# Mutational analysis of a nanobody designed against a chemotaxis methylesterase

The surface covered by this nanobody is a patch of loops and adjoining helices on the chemotaxis response regulator protein-glutamate methylesterase from Burkholderiales. All structures and effects reported here were computed rather than measured.

Target sequence: MGFRAYIVEDSVTIRDNLKEALKELADVEALGEADTEQEGKDWLLSHAEQWDIAIVDLFLREGSGLNVLEACRRRRPQQKMVVLSNHATREIRWRCAQLGADAVFDKSTEIDALMTWCRREQQRRATAGGVTEPGGAGARSGLH

Starting nanobody: EVQLVESGGGLVQAGGSLRLSCVASGITSSLLLMAWYRQPPGNERDWVATIFGGSTKYADSVKGRFTVSRDNAKNTLYLQMNSLEPEDTATYYCWDTLRDIWGQGTLVTVSS

Predicted starting complex, target first:
Amino acid sequence: MGFRAYIVEDSVTIRDNLKEALKELADVEALGEADTEQEGKDWLLSHAEQWDIAIVDLFLREGSGLNVLEACRRRRPQQKMVVLSNHATREIRWRCAQLGADAVFDKSTEIDALMTWCRREQQRRATAGGVTEPGGAGARSGLH
Amino acid sequence: EVQLVESGGGLVQAGGSLRLSCVASGITSSLLLMAWYRQPPGNERDWVATIFGGSTKYADSVKGRFTVSRDNAKNTLYLQMNSLEPEDTATYYCWDTLRDIWGQGTLVTVSS
């Protein structure tokens, strides 16, 4: 059973290509997408039991993907926040980690790493399949 | 500490132009992800434009009239505003989205 994703990205072309790659290469099904910070925050917070991974671009037409990260900082341990950005500099990666991102990937050089990361996280979930993990809702590490 | 200071606001006639500046001090890295917002009198802040690296995005109401640019050597973000209309009257703010830091704002008044 694959991951369910939500995509916060305002480019239709990028969203379509990403959805196809996620499904074909990582067994990840996209539940939907948002163009703006507010739309992304509203959906992710109101559907907290429905998504496994949020893939967030920092560069949105309105608002900031950083605010989406911050709004979702407190979430279930199984829910992952991932940044996919054109400029994944050291500073960008550090700030995203401070705001609770589980991973940051560069759009131009790290798409394969994103797909591998998704497969690894699905495998981790499958191996932990019981509910013996003590990290219920609220257990989160932004920096480690 | 990063601080942002806007300047260049003032009174201008409709159809005129202004260039706003946002000077960043205390920054040890680039102005990579920055935005301009504006707050019309008695209203909420509205998004104007965002710049990320070399890419820009604009609100529909300012497209073709406003241009964002950046001078990394001076740690300065610019907003060139042309063909100003009375509806552009607002306090203009720059926002360092990466650090979540806002400037104090600069007032632009466009008279008819």
């Amino acid at each position: 059973m694959g991951f369910r994703a939500y995509i916060v990205e305002d480019s239709v072309t990028i969203r379509d290509n990403l959805k196809e790659a996620l499904k074909e290469l990582a067994d990840v099904e996209a539940l939907g997408e948002a163009d703006t910070e507010q739309e992304g925050k509203d959906w992710l917070l109101s559907h907290a039991e429905q998504w496994d991974i949020a893939i967030v671009d920092l560069f949105l037409r309105e608002g900031s993907g950083l605010n989406v990260l911050e709004a979702c900082r407190r979430r279930r341990p199984q829910q992952k926040m991932v940044v996919l950005s054109n400029h994944a500099t050291r500073e960008i990666r550090w700030r995203c980690a401070q705001l609770g991102a589980d991973a940051v990937f560069d759009k131009s050089t790290e798409i394969d790493a994103l797909m591998t990361w998704c497969r690894r996280e699905q495998q981790r979930r499958a191996t932990a399949g019981g509910v013996t993990e003590p990290g219920g809702a609220g257990a989160r590490s932004g920096l480690h | 500490e990063v601080q942002l200071v806007e300047s260049g606001g003032g009174l201008v006639q409709a159809g005129g132009s202004l260039r706003l500046s946002c000077v960043a001090s205390g920054i040890t890295s680039s102005l990579l992800l920055m935005a301009w917002y504006r707050q019309p009198p008695g209203n909420e802040r509205d998004w104007v434009a965002t710049i990320f690296g070399g890419s820009t995005k604009y609100a529909d109401s300012v497209k073709g009239r406003f241009t964002v640019s950046r001078d990394n050597a001076k740690n300065t973000l610019y907003l060139q505003m042309n063909s100003l209309e009375p509806e552009d009257t607002a306090t203009y703010y720059c926002w360092d989205t990466l650090r979540d830091i806002w400037g104090q704002g600069t007032l632009v008044t466009v008279s008819s």

Numbering is sequential along each chain and follows no antibody scheme. Initially, the binder's CDR2 loop lay against target Phe59 and His87, its framework met target Arg61 to Gly63, and CDR3 reached target Glu91, Ile92 and Arg95. Each round mutated the current lead, the best design up to that point.

## 1. Ser55Asp + Arg99Gln

Benchmarked against the starting design, Ser55Asp + Arg99Gln ranked higher for predicted binding and became the current lead. In CDR2, Asp55 rested on target Phe59 as serine had. In CDR3, Gln99 gave up arginine's salt bridge to target Glu91, which gained a hydrogen bond from binder Ser30. The salt bridge appeared dispensable, although the contacts did not clearly explain the gain.

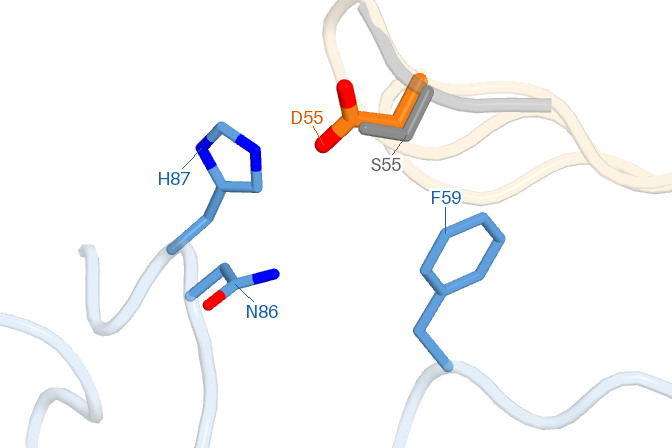
Ser55Asp near target Phe59, Asn86 and His87, with the old side chain gray, the new one orange and target residues blue. Each close-up shows one of several predicted models, with close polar atoms joined by dashes; the text goes by what most predictions agree on, which may be fewer bonds.

## 2. Leu33Tyr + Leu98Met

With Leu33Tyr + Leu98Met, binding would probably be improved, and both mutations were carried forward. Position 33 in CDR1 moved its contact from target Leu58 to Ile92. The flexible Met98 in CDR3 exchanged packing on target Leu66 for Arg95, retaining Glu91, Ile92 and a backbone hydrogen bond to Arg95. Binder Phe52 now reached target Leu58, and binder Asp55 hydrogen-bonded to target His87, suggesting a better overall fit despite lost contacts from binder Ser30 and Leu32.

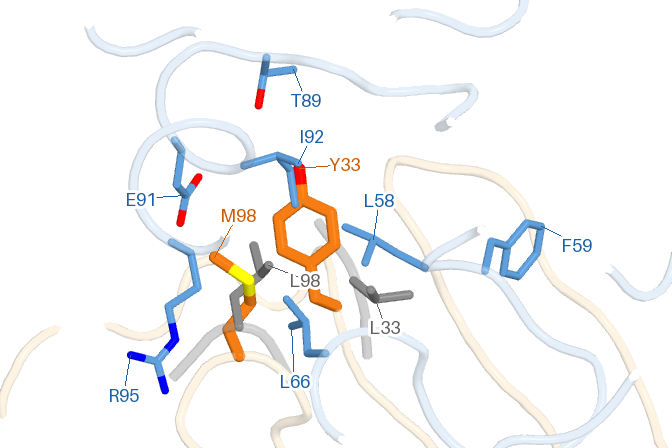
Leu33Tyr and Leu98Met among target Leu58, Leu66, Glu91, Ile92 and Arg95.

## 3. Phe52Asp + Asp55Ser

The predicted consequence of Phe52Asp + Asp55Ser for complex formation was a large loss. No reliable binding arrangement emerged. Binder Phe52 had packed against target Leu58, Phe59, His87 and Ile92, a largely nonpolar site where a small carboxylate would probably be costly. The reversion at 55 also removed the aspartate that bonded to target His87.

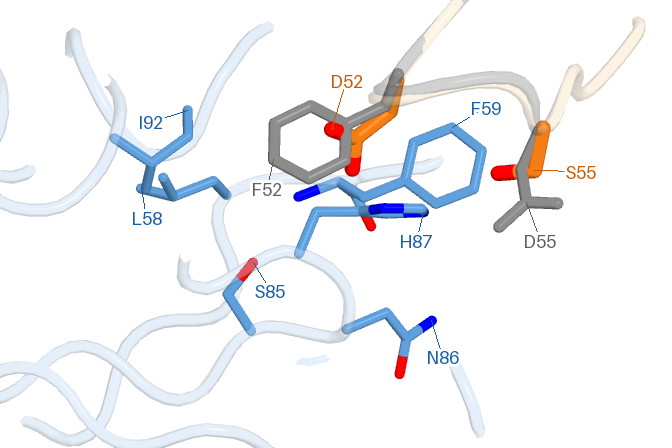
Phe52Asp and Asp55Ser laid onto the earlier design's pose, beside target Leu58, Phe59, His87 and Ile92.

## 4. Tyr33Trp + Lys57Asp

Tyr33Trp + Lys57Asp seemed to diminish predicted affinity sharply, and the binder could not be placed with confidence. Lys57 in CDR2 had formed a salt bridge with target Asp10 and a hydrogen bond to the backbone of target Phe59. Aspartate could replace neither and might repel Asp10, while the bulkier Trp33 may have fitted poorly near target Ile92.

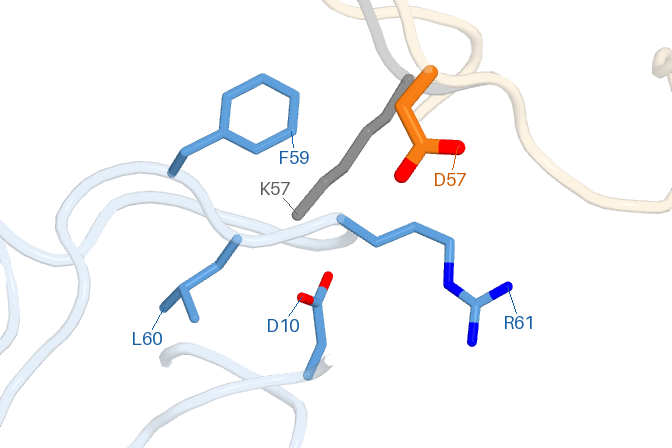
Lys57Asp beside target Asp10, Phe59 and Arg61.

## 5. Ser29Tyr + Gly54Asp + Thr97Pro

Set against the current lead, Ser29Tyr + Gly54Asp + Thr97Pro ranked higher for predicted binding, and all three were kept. Tyr29 had no stable target contact, Asp54 only grazed target His87, and Pro97, like threonine, brushed target Ser64 and Leu66. The benefit may have been indirect, perhaps through proline stiffening CDR3. Binder Tyr33 left target Ile92 to binder Leu32 and now lay against target Leu58, Ser64 and Leu66, hydrogen-bonding to Ser64 and the Leu58 backbone.

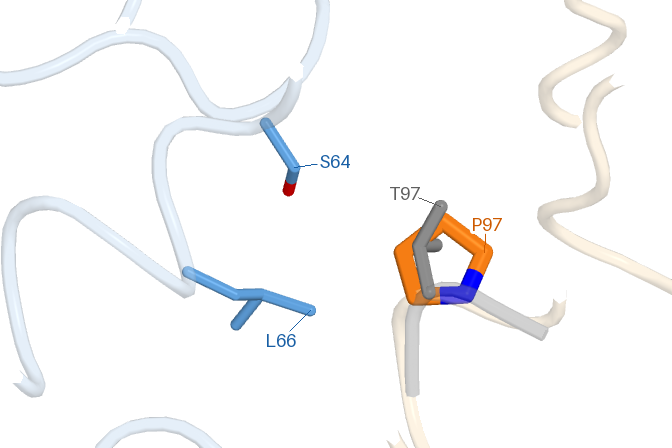
Thr97Pro next to target Ser64 and Leu66.

## 6. Tyr33Met + Lys57His

Under Tyr33Met + Lys57His, binding would probably be severely compromised. Met33 lost both of tyrosine's hydrogen bonds and touched only target Ser64. The shorter, mostly neutral His57 still lay on target Phe59 but lost its backbone bond and the salt bridge to target Asp10. Either set of losses could have been responsible.

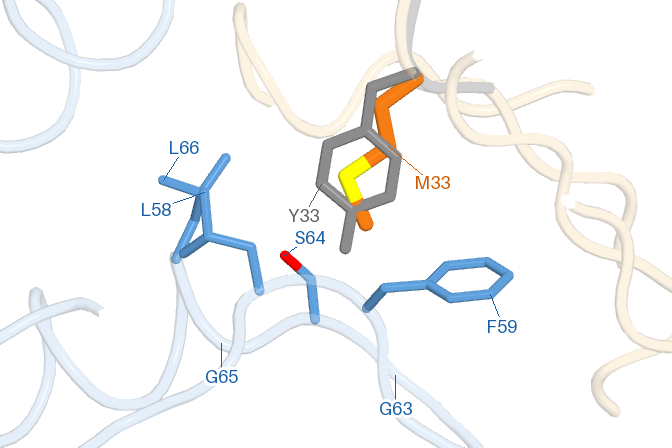
Tyr33Met among target Leu58, Ser64 and Leu66.

## 7. Tyr33Gln + Phe52Val

For Tyr33Gln + Phe52Val, the computed effect on complex formation was a large loss, with no dependable model of the complex. Both binder rings had packed on target Leu58, and the smaller replacements probably left that region poorly filled.

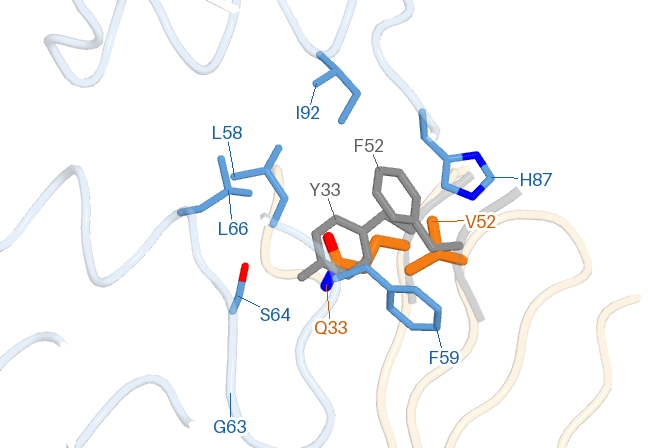
Tyr33Gln and Phe52Val near target Leu58, Phe59, Ser64 and His87.

## 8. Leu32Tyr + Phe52Leu + Asp55His

Leu32Tyr + Phe52Leu + Asp55His appeared to weaken predicted affinity greatly. Tyr32 left target Ile92 for His87 and Thr89, and both Tyr32 and His55 hydrogen-bonded to target His87. Leu52 retained target Phe59 and His87 but reached neither Leu58 nor Ile92, and binder Tyr33 also lost packing. Polar contacts at the edge apparently could not offset thinner packing in the centre.

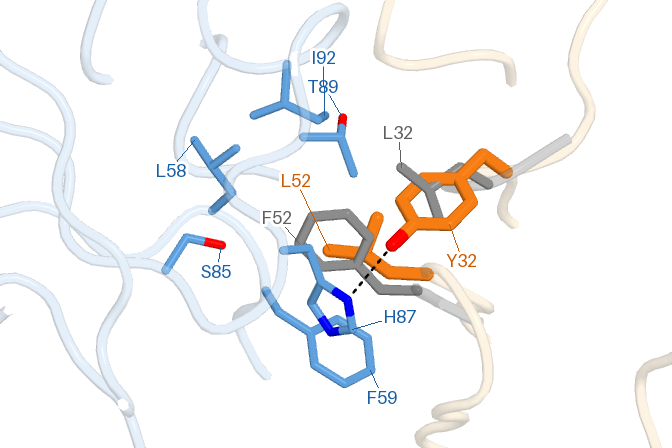
Leu32Tyr and Phe52Leu near target Leu58, Phe59, His87, Thr89 and Ile92.

## 9. Asp55Gly + Asp100Leu

Compared with the current lead, Asp55Gly + Asp100Leu ranked far lower for predicted binding. Gly55 lost the hydrogen bond to target His87 and most contact with target Phe59, and may have loosened CDR2. Leu100 in CDR3 added only glancing contacts where aspartate had no steady ones. Binder framework residues Tyr37 and Trp47 also lost their hydrogen bonds to the backbone of target Gly63 and Arg61, respectively.

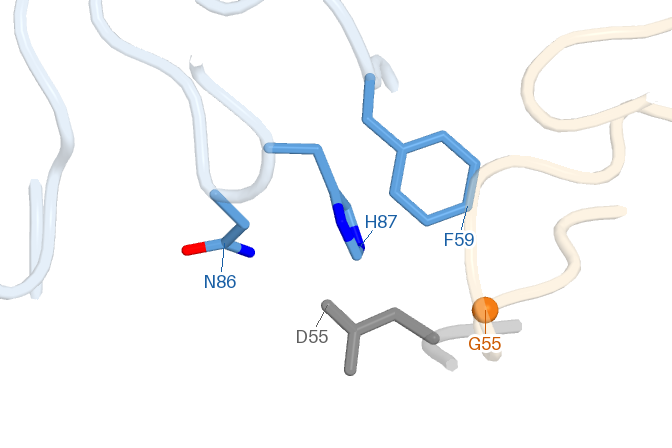
Asp55Gly beside target Phe59, Asn86 and His87.

## 10. Leu32Glu + Tyr33Phe

If Leu32Glu + Tyr33Phe were introduced, binding would probably be compromised. Phe33 preserved packing on target Leu58, Ser64 and Leu66 but, lacking a hydroxyl, made neither hydrogen bond. The charged Glu32 abandoned the nonpolar target Ile92. The retained ring may have limited the damage.

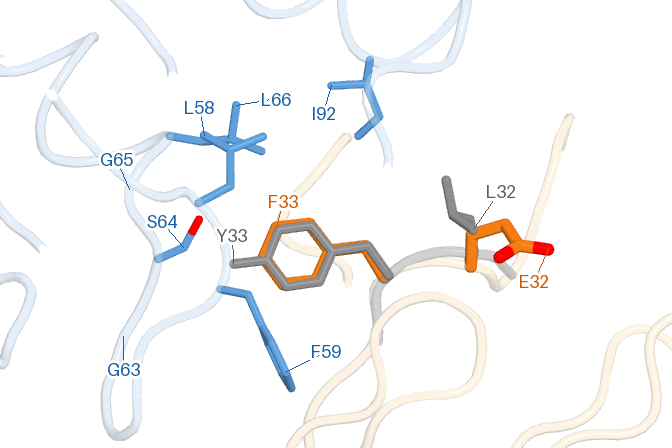
Leu32Glu and Tyr33Phe near target Leu58, Ser64, Leu66 and Ile92.

## 11. Phe52Glu + Pro97Leu

Phe52Glu + Pro97Leu carried a large predicted loss in complex formation. The binder shifted, with Glu52 leaving target Leu58 and Ile92 to hydrogen-bond with target Ser85 and the Asn86 backbone. Leu97 packed on target Leu58, Phe59, Ser64 and Leu66, while binder Tyr33 exchanged its hydrogen bonds for others at target His87 and Thr89. These new contacts apparently did not compensate for the original fit.

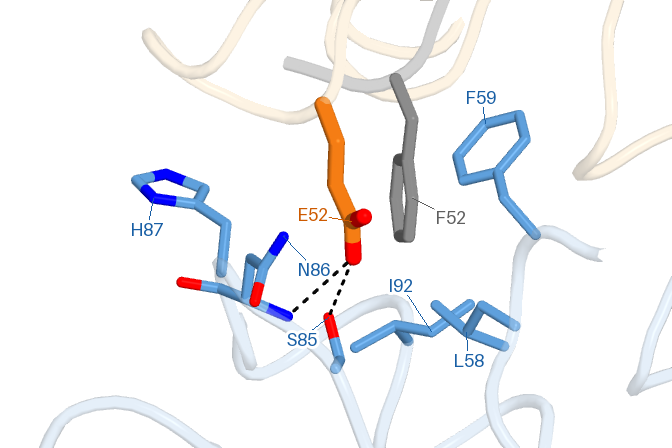
Phe52Glu among target Leu58, Phe59, Ser85, Asn86 and Ile92.

## 12. Asp54Asn + Asp100Lys

Asp54Asn + Asp100Lys seemed to reduce predicted affinity steeply. Lys100 gained a salt bridge to target Glu70 and a hydrogen bond to target Asn67, while Asn54 grazed target His87 as before. Binder Phe52 lost target Leu58 and binder Trp95 lost target Gly63, but the contacts did not readily explain so large a decline.

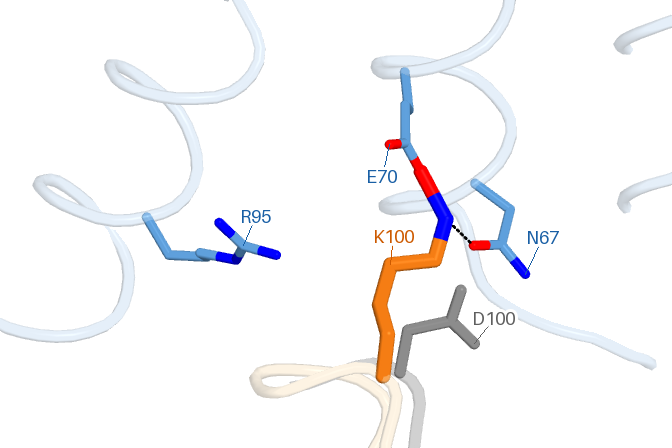
Asp100Lys near target Asn67, Glu70 and Arg95.

## 13. Tyr33Gln + Gly53Glu

Relative to the current lead, Tyr33Gln + Gly53Glu ranked far lower for predicted binding. Gln33 hydrogen-bonded to target Ser64 and the Gly63 backbone but lost target Leu58 and Leu66. Glu53 in CDR2 made only slight contacts, and neighbouring Phe52 detached from target His87. Hydrogen bonding at 33 thus seemed insufficient to preserve the fit.

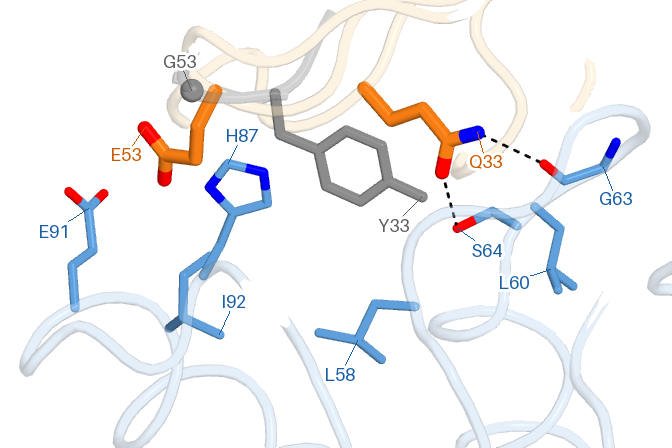
Tyr33Gln and Gly53Glu near target Leu58, Gly63, Ser64, His87 and Ile92.

## 14. Thr50Tyr + Phe52His + Met98Lys

Were Thr50Tyr + Phe52His + Met98Lys adopted, binding would probably be badly impaired. The binder found no credible placement. Tyr50 may have crowded target Phe59, where threonine had packed, and His52 made a largely nonpolar contact more polar. Lys98 would have brought positive charge to target Leu66, Ile92 and the like-charged Arg95.

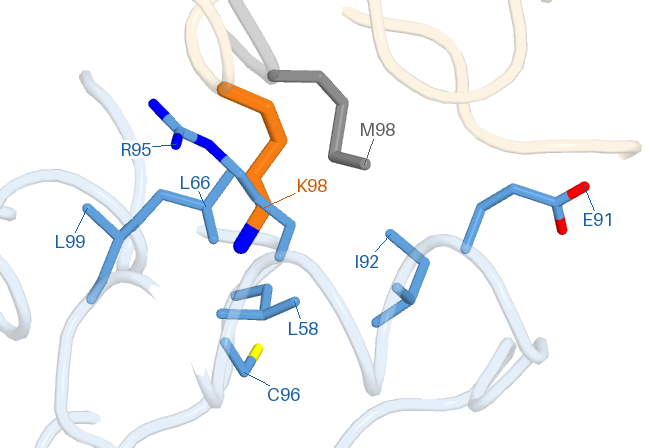
Met98Lys laid onto the earlier design's pose, near target Leu66, Ile92 and Arg95.

## 15. Tyr33His + Gly53Asn + Asp54Glu

Tyr33His + Gly53Asn + Asp54Glu made essentially no difference to predicted complex formation, and the current lead was retained. His33 kept its packing and hydrogen bond with target Ser64 but lost Leu58 and Leu66, while Glu54 had no stable contact. Asn53 gained packing and a hydrogen bond on target His87, possibly offsetting those losses and that of binder Phe52's backbone bond to His87.

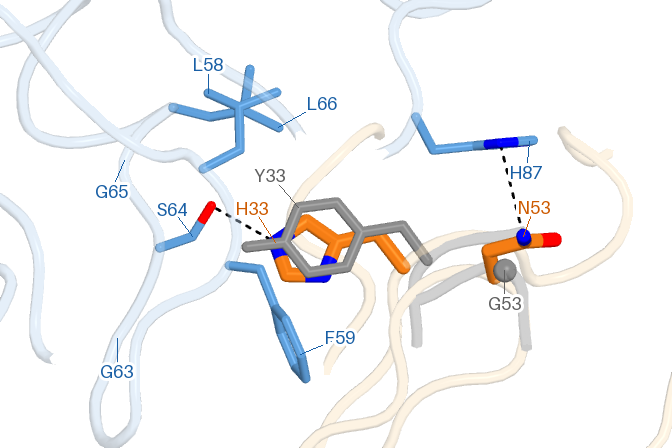
Tyr33His and Gly53Asn near target Leu58, Ser64, Leu66 and His87.

## 16. Tyr33Ile + Gly53Ser

Tyr33Ile + Gly53Ser appeared to diminish predicted affinity. The branched, nonpolar Ile33 only brushed target Leu58 and Ser64 and lost both hydrogen bonds. Ser53 packed on target His87 without the bond that asparagine had made, so it may have compensated less. Binder Phe52 also lost target Leu58 and its backbone bond to His87.

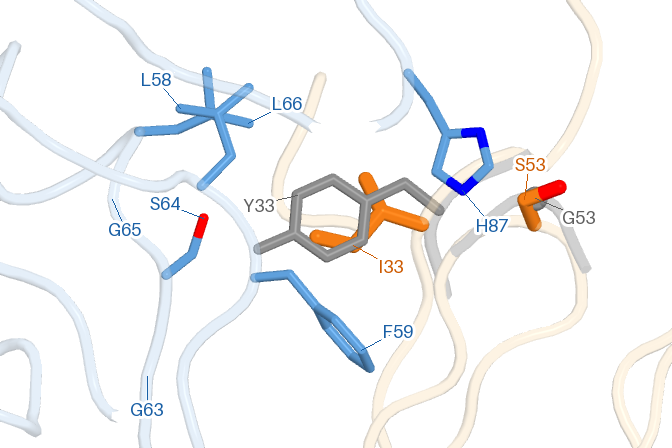
Tyr33Ile and Gly53Ser near target Leu58, Ser64 and His87.

## 17. Asp54Leu + Lys57Trp

Benchmarked against the current lead, Asp54Leu + Lys57Trp ranked far lower for predicted binding, without a trustworthy docked arrangement. The bulky, neutral Trp57 could not form a salt bridge with target Asp10. Position 54 had only skimmed target His87, making the lysine the likelier cause, although neither mutation was tested alone.

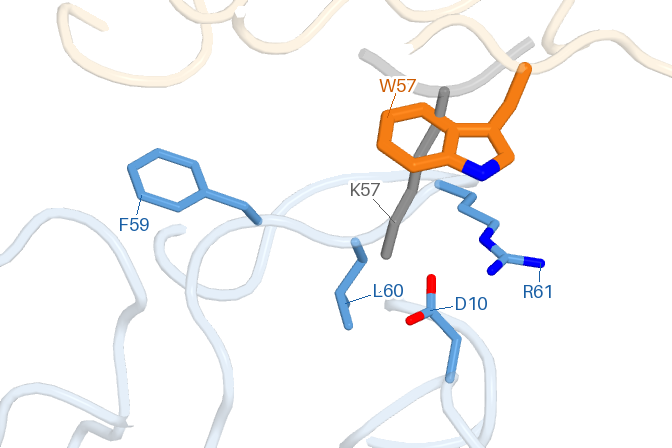
Lys57Trp beside target Asp10, Phe59 and Arg61.

## 18. Leu32Asp + Tyr33Arg

With Leu32Asp + Tyr33Arg, binding would probably be severely compromised, and no convincing complex was obtained. Both mutations placed charges where the binder had packed on nonpolar side chains, namely target Ile92 for position 32 and target Leu58 and Leu66 for position 33. Burying those charges was presumably unfavorable.

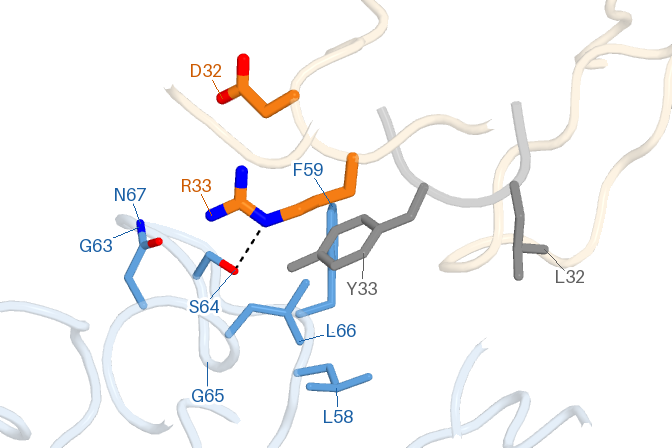
Leu32Asp and Tyr33Arg near target Leu58, Ser64 and Leu66.

## What the target wants from a binder

The best design came from round 5 and carried Ser29Tyr + Leu33Tyr + Gly54Asp + Ser55Asp + Thr97Pro + Leu98Met + Arg99Gln. Its predicted binding was far better than the starting design's, although the modelled interface was only moderately confident.

Final nanobody: EVQLVESGGGLVQAGGSLRLSCVASGITYSLLYMAWYRQPPGNERDWVATIFGDDTKYADSVKGRFTVSRDNAKNTLYLQMNSLEPEDTATYYCWDPMQDIWGQGTLVTVSS

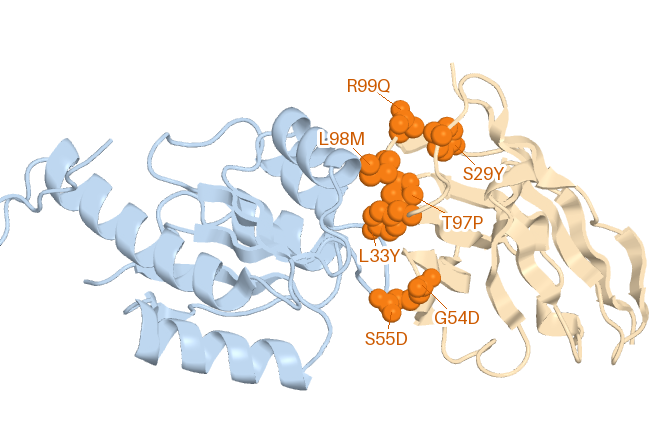
The final complex, with the target pale blue, the binder pale orange and side chains that differ from the start as orange spheres.

Because mutations always came in combination, preferences at single positions remain inferences. The predictions favor a nonpolar centre, with binder Phe52 spanning target Leu58, Phe59, His87 and Ile92, and binder Leu32 and Met98 also covering Ile92. At 33 they favor a ring that can hydrogen-bond to target Ser64: tyrosine, or possibly histidine alongside Asn53.

Around this centre, they favor Lys57 facing target Asp10, Asp55 facing target His87, and a small residue such as Thr50 on target Phe59. Binder Tyr37, Trp47 and Trp95, never mutated, covered the stretch from target Arg61 to Asn67. The predictions argue against replacing Phe52 or Lys57, placing charges at 32 or 33, and sacrificing central packing for peripheral salt bridges or hydrogen bonds.